Researcher: The target is a bacterial lysozyme inhibitor LprI-like N-terminal domain-containing protein.

Target sequence: MKHILLVVSICFFSLTYSQNQAELEKVAYSEYLQSDKELKSLFNSILKGHNENPEFSKRLKQSQELWLGFRNFELESRFPNSEVNRSSNNNYGICESMFLTEFTLDRIKYFNTWFNDTTTEPCN

Starting minibinder: MDIAELLKALLKEFRRSTNKRVKRKVRKAMKEISNAAAGDDNEKVIEILKKALEIMKEDEEKQ

A model of the two together, with the target as the first chain:
Amino acid sequence: MKHILLVVSICFFSLTYSQNQAELEKVAYSEYLQSDKELKSLFNSILKGHNENPEFSKRLKQSQELWLGFRNFELESRFPNSEVNRSSNNNYGICESMFLTEFTLDRIKYFNTWFNDTTTEPCN
Amino acid sequence: MDIAELLKALLKEFRRSTNKRVKRKVRKAMKEISNAAAGDDNEKVIEILKKALEIMKEDEEKQ
């Protein structure tokens, strides 16, 4: 009985330790999902602000679709096998999620500079 | 504060910062954190997280 309890305790402790990588991956991936949600919300608000100009909206949608594809290809170039190496919960690795977050925040900044902060754009 | 909370705090400060040199140091630290976590070296993970947070907090105080 004493040896069985010891073995169970050791196994339980080992399982607890292995959760730290998964927990960190979940945290980083959640930050990426939040940044992507923010980008989508900002993009939709820009489209609403230009709803009387359908040609502008069409071209902006096309640009955004190409940019989303570019983000994915850049991820695959920087982190080969990122898609194959996703966790059982579909989380990217910690560094992959951080890359996606930074890339997404740069696009958010690009839109904010273009549409919300004209003081830094001499030709905008 | 557990490692998940430390990482959340670090990512929040990383998002705030505009200092390219500091952000480069933190990116390098995140790679080391990923390697240490894969090797189950939790003491090293915590150590690197705390050091990276100190770097980010010092950057904030200079602004």

Modeller: Every structure and outcome here is a prediction, with no binding measurement behind it.

Researcher: What do Phe14Asp and Arg15Glu do in the binder's first helix?

Modeller: The predicted effect is strongly negative, so the starting design remains the reference. Phe14 lies against the target's Met98 and Glu102, while Arg15 forms a salt bridge with its Glu38 and touches Leu105. The variant has no reliable placement, plausibly because the new acidic side chains repel those glutamates.

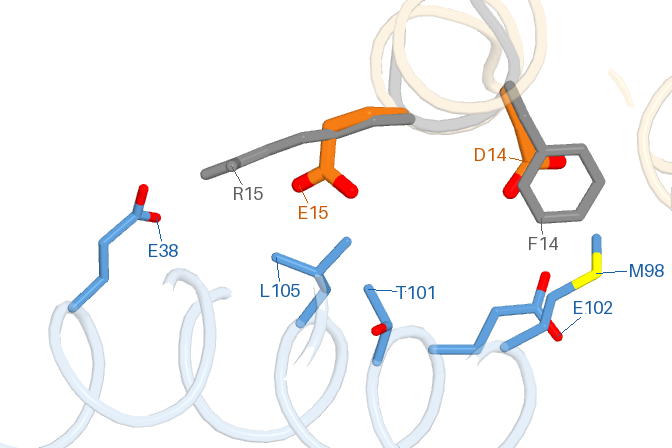
Phe14Asp and Arg15Glu overlaid on the earlier pose, with old side chains gray, new ones orange, and target residues including Glu38, Met98 and Glu102 blue. Dashes in these pictures mark polar contacts in a single prediction; the discussion ignores those that don't recur across predictions.

Researcher: And Phe14Trp with Ala38Gly, in the second helix?

Modeller: That variant is expected to be a weaker binder, and its position is uncertain. Tryptophan may crowd the target's Met98 and Glu102. Ala38 only grazes the target's Gln21, but glycine could loosen the helix.

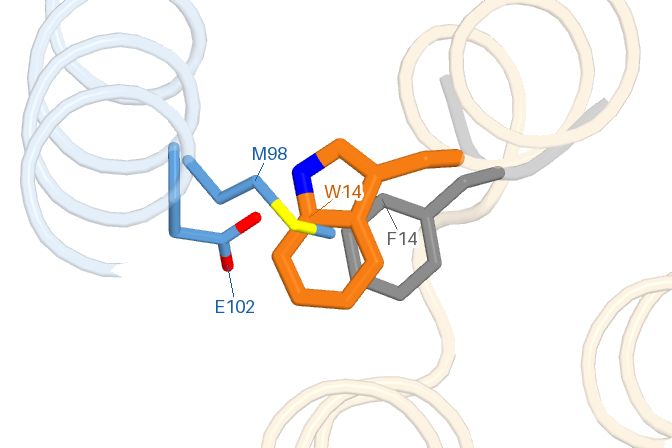
Phe14Trp beside the target's Met98 and Glu102.

Researcher: What about Leu11Met with Arg27Lys?

Modeller: The predicted effect is negative, with no dependable pose. In the reference, Leu11 rests on the target's Glu31 and Arg27 pairs with its Glu102. Methionine is more flexible than leucine, and lysine keeps the charge but has less reach than arginine. Either could matter.

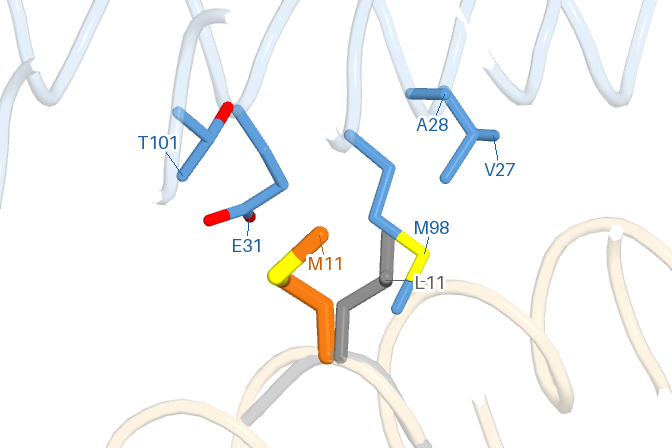
Leu11Met overlaid on the earlier pose, near the target's Ala28, Glu31 and Met98.

Researcher: Suppose the only edit is Phe14Asn.

Modeller: This is expected to be a stronger binder, and it becomes the reference. Asn14 trades the ring's packing for a hydrogen bond to the target's Glu102, suggesting that a small neutral donor suits this carboxylate. The binder's Val26 picks up contact with the target's Met98, while Lys8 loses its packing on the target's Val27.

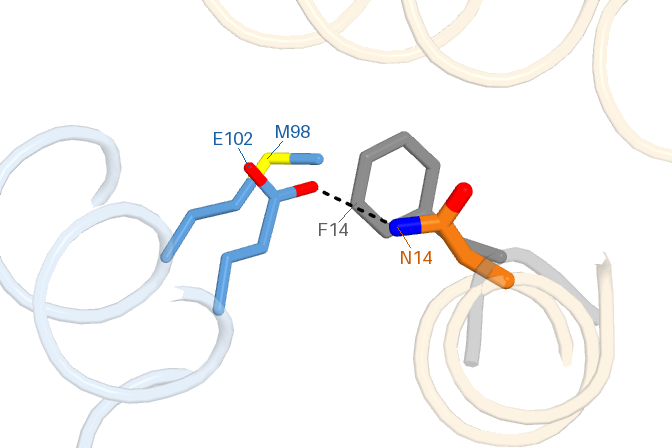
Phe14Asn with the target's Met98 and Glu102.

Researcher: Then Asn14Gln?

Modeller: Here the predicted effect is strongly negative, and the binder cannot be placed with confidence. Glutamine carries the same amide one carbon farther out, so the hydrogen bond to the target's Glu102 probably depends on asparagine's length.

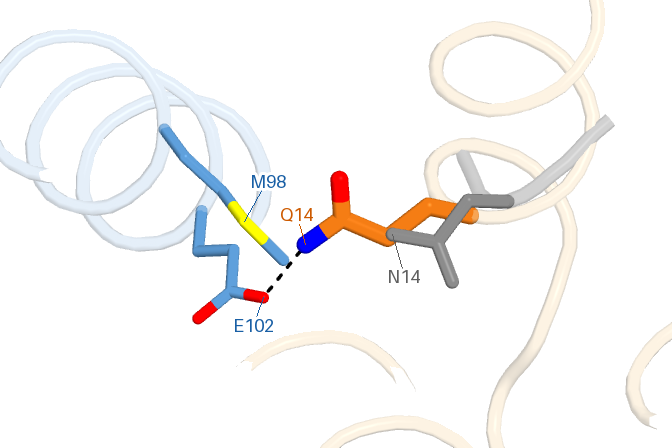
Asn14Gln near the target's Met98 and Glu102.

Researcher: How do Lys12Arg and Ser17Val fare?

Modeller: Their predicted effect is positive, and both enter the reference. Arg12 keeps lysine's salt bridge to the target's Glu31 and also lies against that residue, as its broad, flat end allows. Binder position 17, in a loop, makes no lasting contact either way, and the binder's Val26 and Arg27 come off the target's Met98. Arg12 offers the visible explanation, but the edits are not separated.

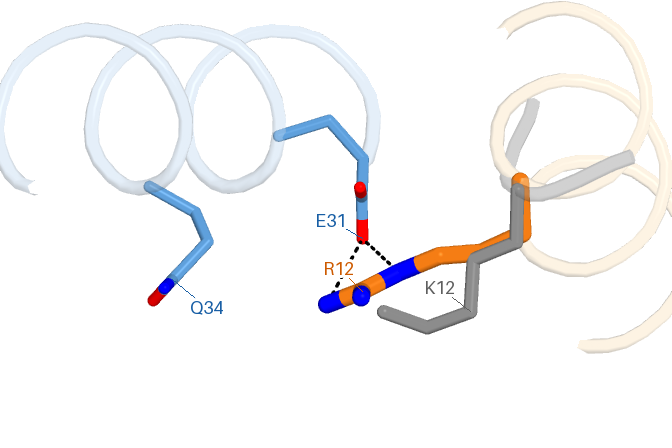
Lys12Arg beside the target's Glu31 and Gln34.

Researcher: What happens with Leu11Phe and Arg15Tyr?

Modeller: A weaker binder is expected, and the pose moves. Phe11 keeps leucine's contacts with the target's Ala28 and Glu31 and adds Ser97, Met98 and Thr101. Tyr15 gives up the salt bridge to the target's Glu38, lying against Glu102 and Leu105 and hydrogen bonding to Asp106 and the Leu105 backbone. The binder's Arg12 and Arg27 lose their salt bridges too, which may outweigh the added packing.

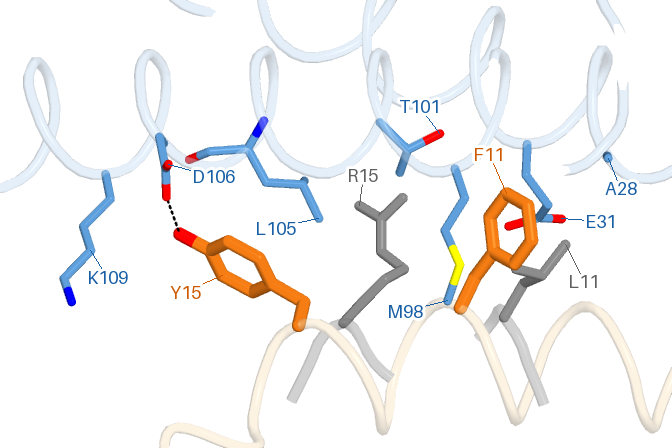
Leu11Phe and Arg15Tyr among target residues including Glu31, Met98, Leu105 and Asp106.

Researcher: And Leu11Val with Arg15Lys?

Modeller: This pair is expected to make a much weaker binder, with no trustworthy pose. Valine may fall short of the target's Ala28 and Glu31, and it favors helices less than leucine. Lysine may not reproduce arginine's hold on the target's Glu38 and Leu105.

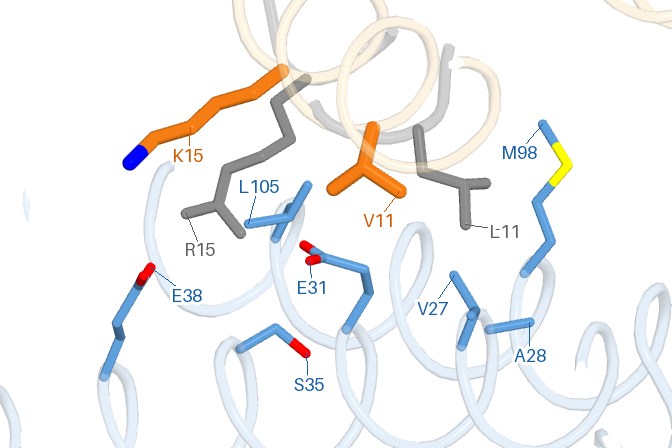
Leu11Val and Arg15Lys overlaid on the earlier pose, near the target's Ala28, Glu31, Glu38 and Leu105.

Researcher: What does Lys31Pro do in the second helix?

Modeller: It has a large negative predicted effect. Proline presses on the target's Cys95, which lysine only brushes, but it probably distorts the helix by removing a backbone hydrogen bond. The binder's Arg12 and Arg27 lose their salt bridges and Leu11 leaves the target's Ala28, although Lys23 gains a bridge to the target's Glu102.

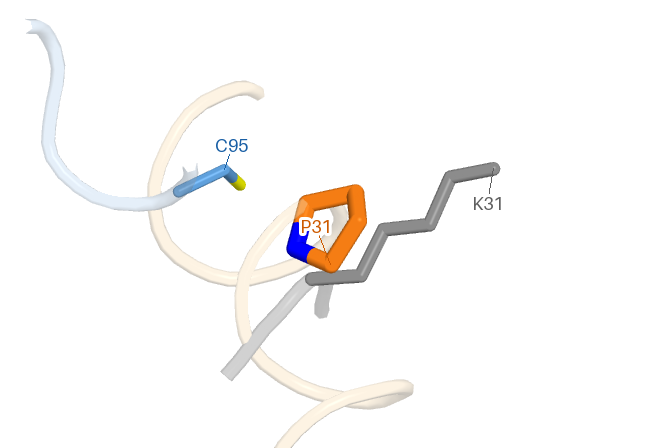
Lys31Pro next to the target's Cys95.

Researcher: How about Ala4Leu with Asn14His?

Modeller: A much weaker binder is expected, and its placement is unresolved. Leucine adds bulk where Ala4 meets the target's Glu23, and histidine may not match asparagine's hydrogen bond to the target's Glu102. The glutamine trial makes position 14 a suspect, without clearing Leu4.

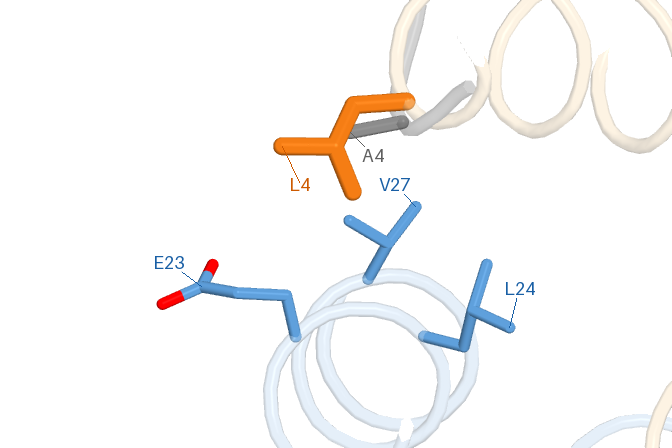
Ala4Leu near the target's Glu23, Leu24 and Val27.

Researcher: And Ala38Ser alone?

Modeller: The predicted effect is negative. Both side chains only skim the target's Gln21, so the contacts do not explain it. Serine, like the earlier glycine, favors a helix less than alanine, which might contribute.

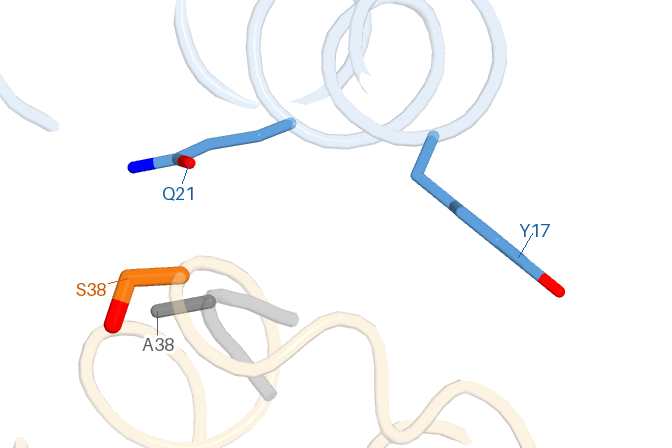
Ala38Ser near the target's Tyr17 and Gln21.

Researcher: What comes of Asn35Glu with Val45Ile?

Modeller: The result is expected to be a stronger binder and is the new reference. In the third helix, Ile45 settles against the target's Leu24, which valine hardly reaches, so its extra carbon may improve the hydrophobic fit. Binder position 35 has no persistent contact before or after, though glutamate could steady the second helix. The binder's Lys23 also gains a salt bridge to the target's Glu102. Neither edit can take sole credit.

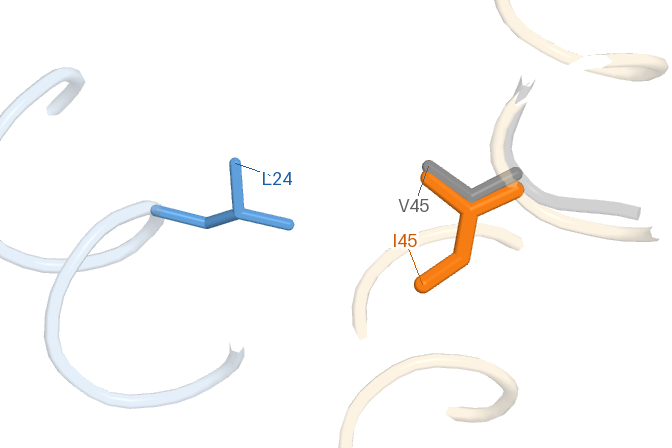
Val45Ile beside the target's Leu24.

Researcher: What about Lys8Arg in the first helix?

Modeller: Predicted binding is essentially unchanged, so the reference keeps lysine. Arginine lies against the target's Val27, where lysine makes only glancing contact, but this brings no evident benefit.

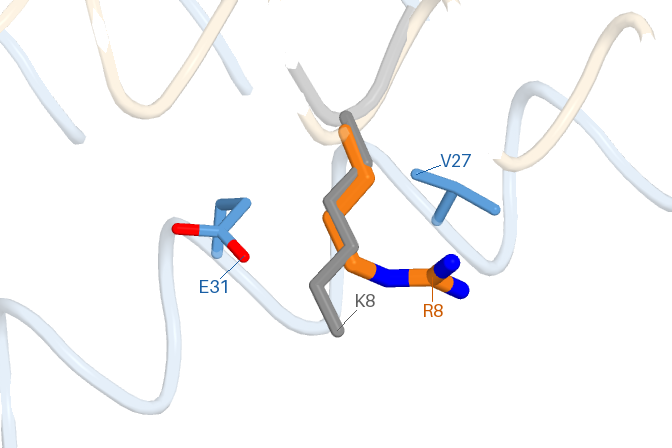
Lys8Arg with the target's Val27 and Glu31.

Researcher: And Ala4Pro together with Met30Val?

Modeller: The predicted effect is positive, and the reference takes both. Pro4 keeps alanine's contact with the target's Glu23 and adds Leu24. Proline is usually easier to accommodate in a helix's first turn, as here, than midway along. Val30 still rests on the target's Met98, now joined by the binder's Arg27. The gain comes despite losing salt bridges from Arg15 to the target's Glu31 and from Lys23 to its Glu102, plus Ala37's contact with its Gln21. Which edit drives it is unclear.

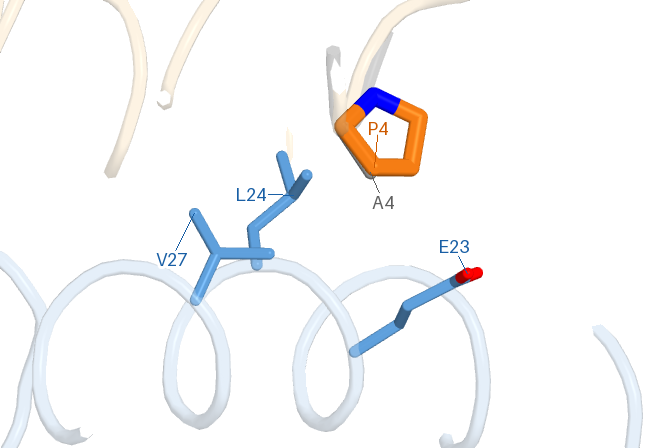
Ala4Pro near the target's Glu23, Leu24 and Val27.

Researcher: What does Lys8Arg do on this reference?

Modeller: The predicted effect is again neutral, and lysine stays. Arginine contacts the target's Val27 and forms a salt bridge with its Glu31, both of which lysine scarcely touches. The binder's Arg12 already pairs with Glu31, so another partner may add little.

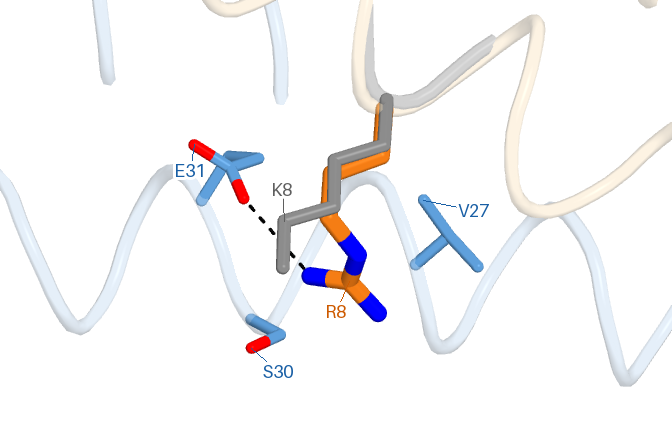
Lys8Arg near the target's Val27, Ser30 and Glu31.

Researcher: And Asn42Ser, in the third helix?

Modeller: It is expected to bind about as well, leaving the reference as it is. Asn42 hydrogen bonds to the target's Asn20, while the shorter serine holds no stable contact. That bond appears dispensable.

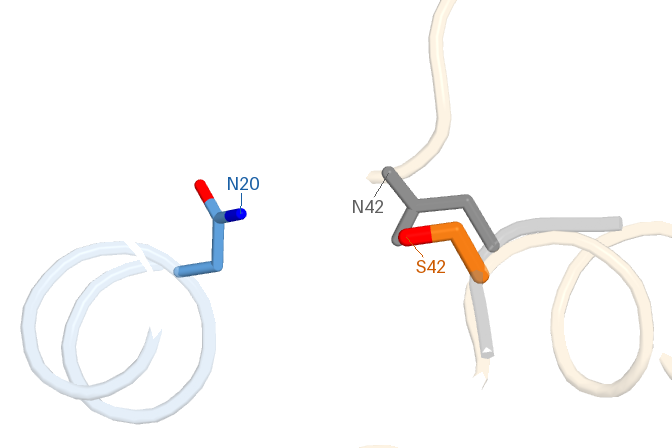
Asn42Ser beside the target's Asn20.

Researcher: What about Ile3Val with Arg15Phe?

Modeller: This variant is expected to be a much weaker binder. Val3 nearly loses isoleucine's contact with the target's Leu24. Phe15 lies against the target's Leu105, Asp106 and Lys109 but cannot form arginine's salt bridge to Glu38, which the binder's Arg12 takes up. Arg27 loses its bridge to the target's Glu102, and Pro4 slides from the target's Glu23 and Leu24 to its Val27. Both lost packing and lost charge pairing could contribute.

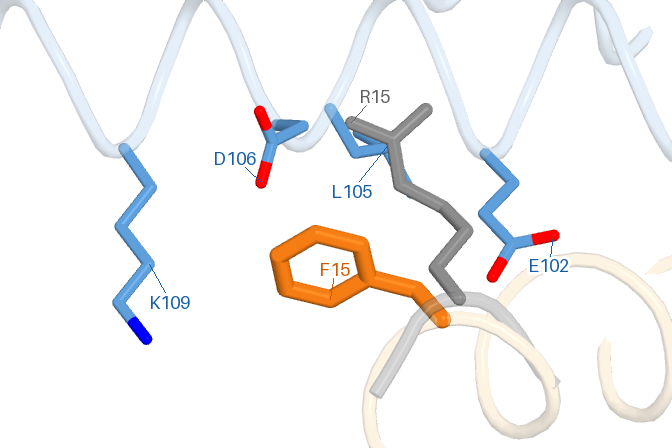
Arg15Phe, with the old binder overlaid on the new pose, near the target's Glu102, Leu105, Asp106 and Lys109.

Researcher: Which design is best overall?

Modeller: The one carrying Ala4Pro, Lys12Arg, Phe14Asn, Ser17Val, Met30Val, Asn35Glu and Val45Ile. It is expected to be a much stronger binder than the start, and its interface is predicted with confidence.

Final sequence: MDIPELLKALLRENRRVTNKRVKRKVRKAVKEISEAAAGDDNEKIIEILKKALEIMKEDEEKQ

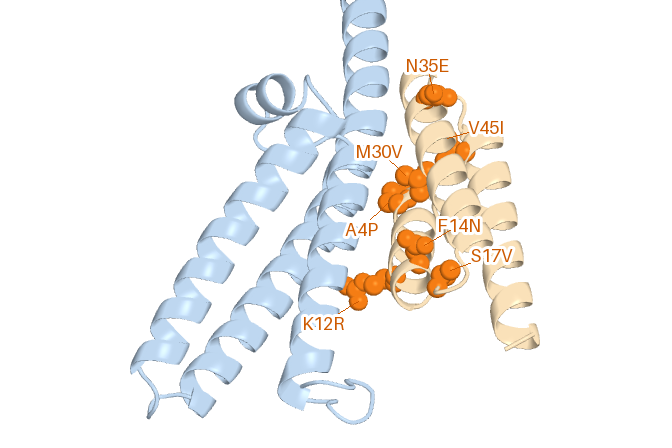
The final complex, with the target pale blue, the binder pale orange and side chains that differ from the start as orange spheres.

Researcher: So what does this target want from a binder?

Modeller: The predictions favor hydrophobic packing alongside positive charges that meet the target's glutamates. The binder's Ile3, Pro4 and Leu7 cover the patch formed by the target's Glu23, Leu24 and Val27. Leu11 sits on the target's Ala28 and Glu31, and Val30 on its Met98. Arginines at binder positions 12, 15 and 27 pair with the target's Glu31, Glu38 and Glu102, respectively. At binder position 14, the clearest single-edit evidence favors asparagine, a short, neutral hydrogen-bond donor to Glu102. The binder's Ala38 and Asp40 meet the target's Tyr17, while positions 8 and 42 tolerate the swaps tried.

The predictions disfavor glutamine at binder position 14, proline at 31 and serine at 38. Every variant replacing Leu11, Arg15 or Arg27 also fares worse, though always with a second edit present. Above all, they argue against acidic side chains facing the target's glutamates, and against extra packing that comes at the cost of the arginine salt bridges.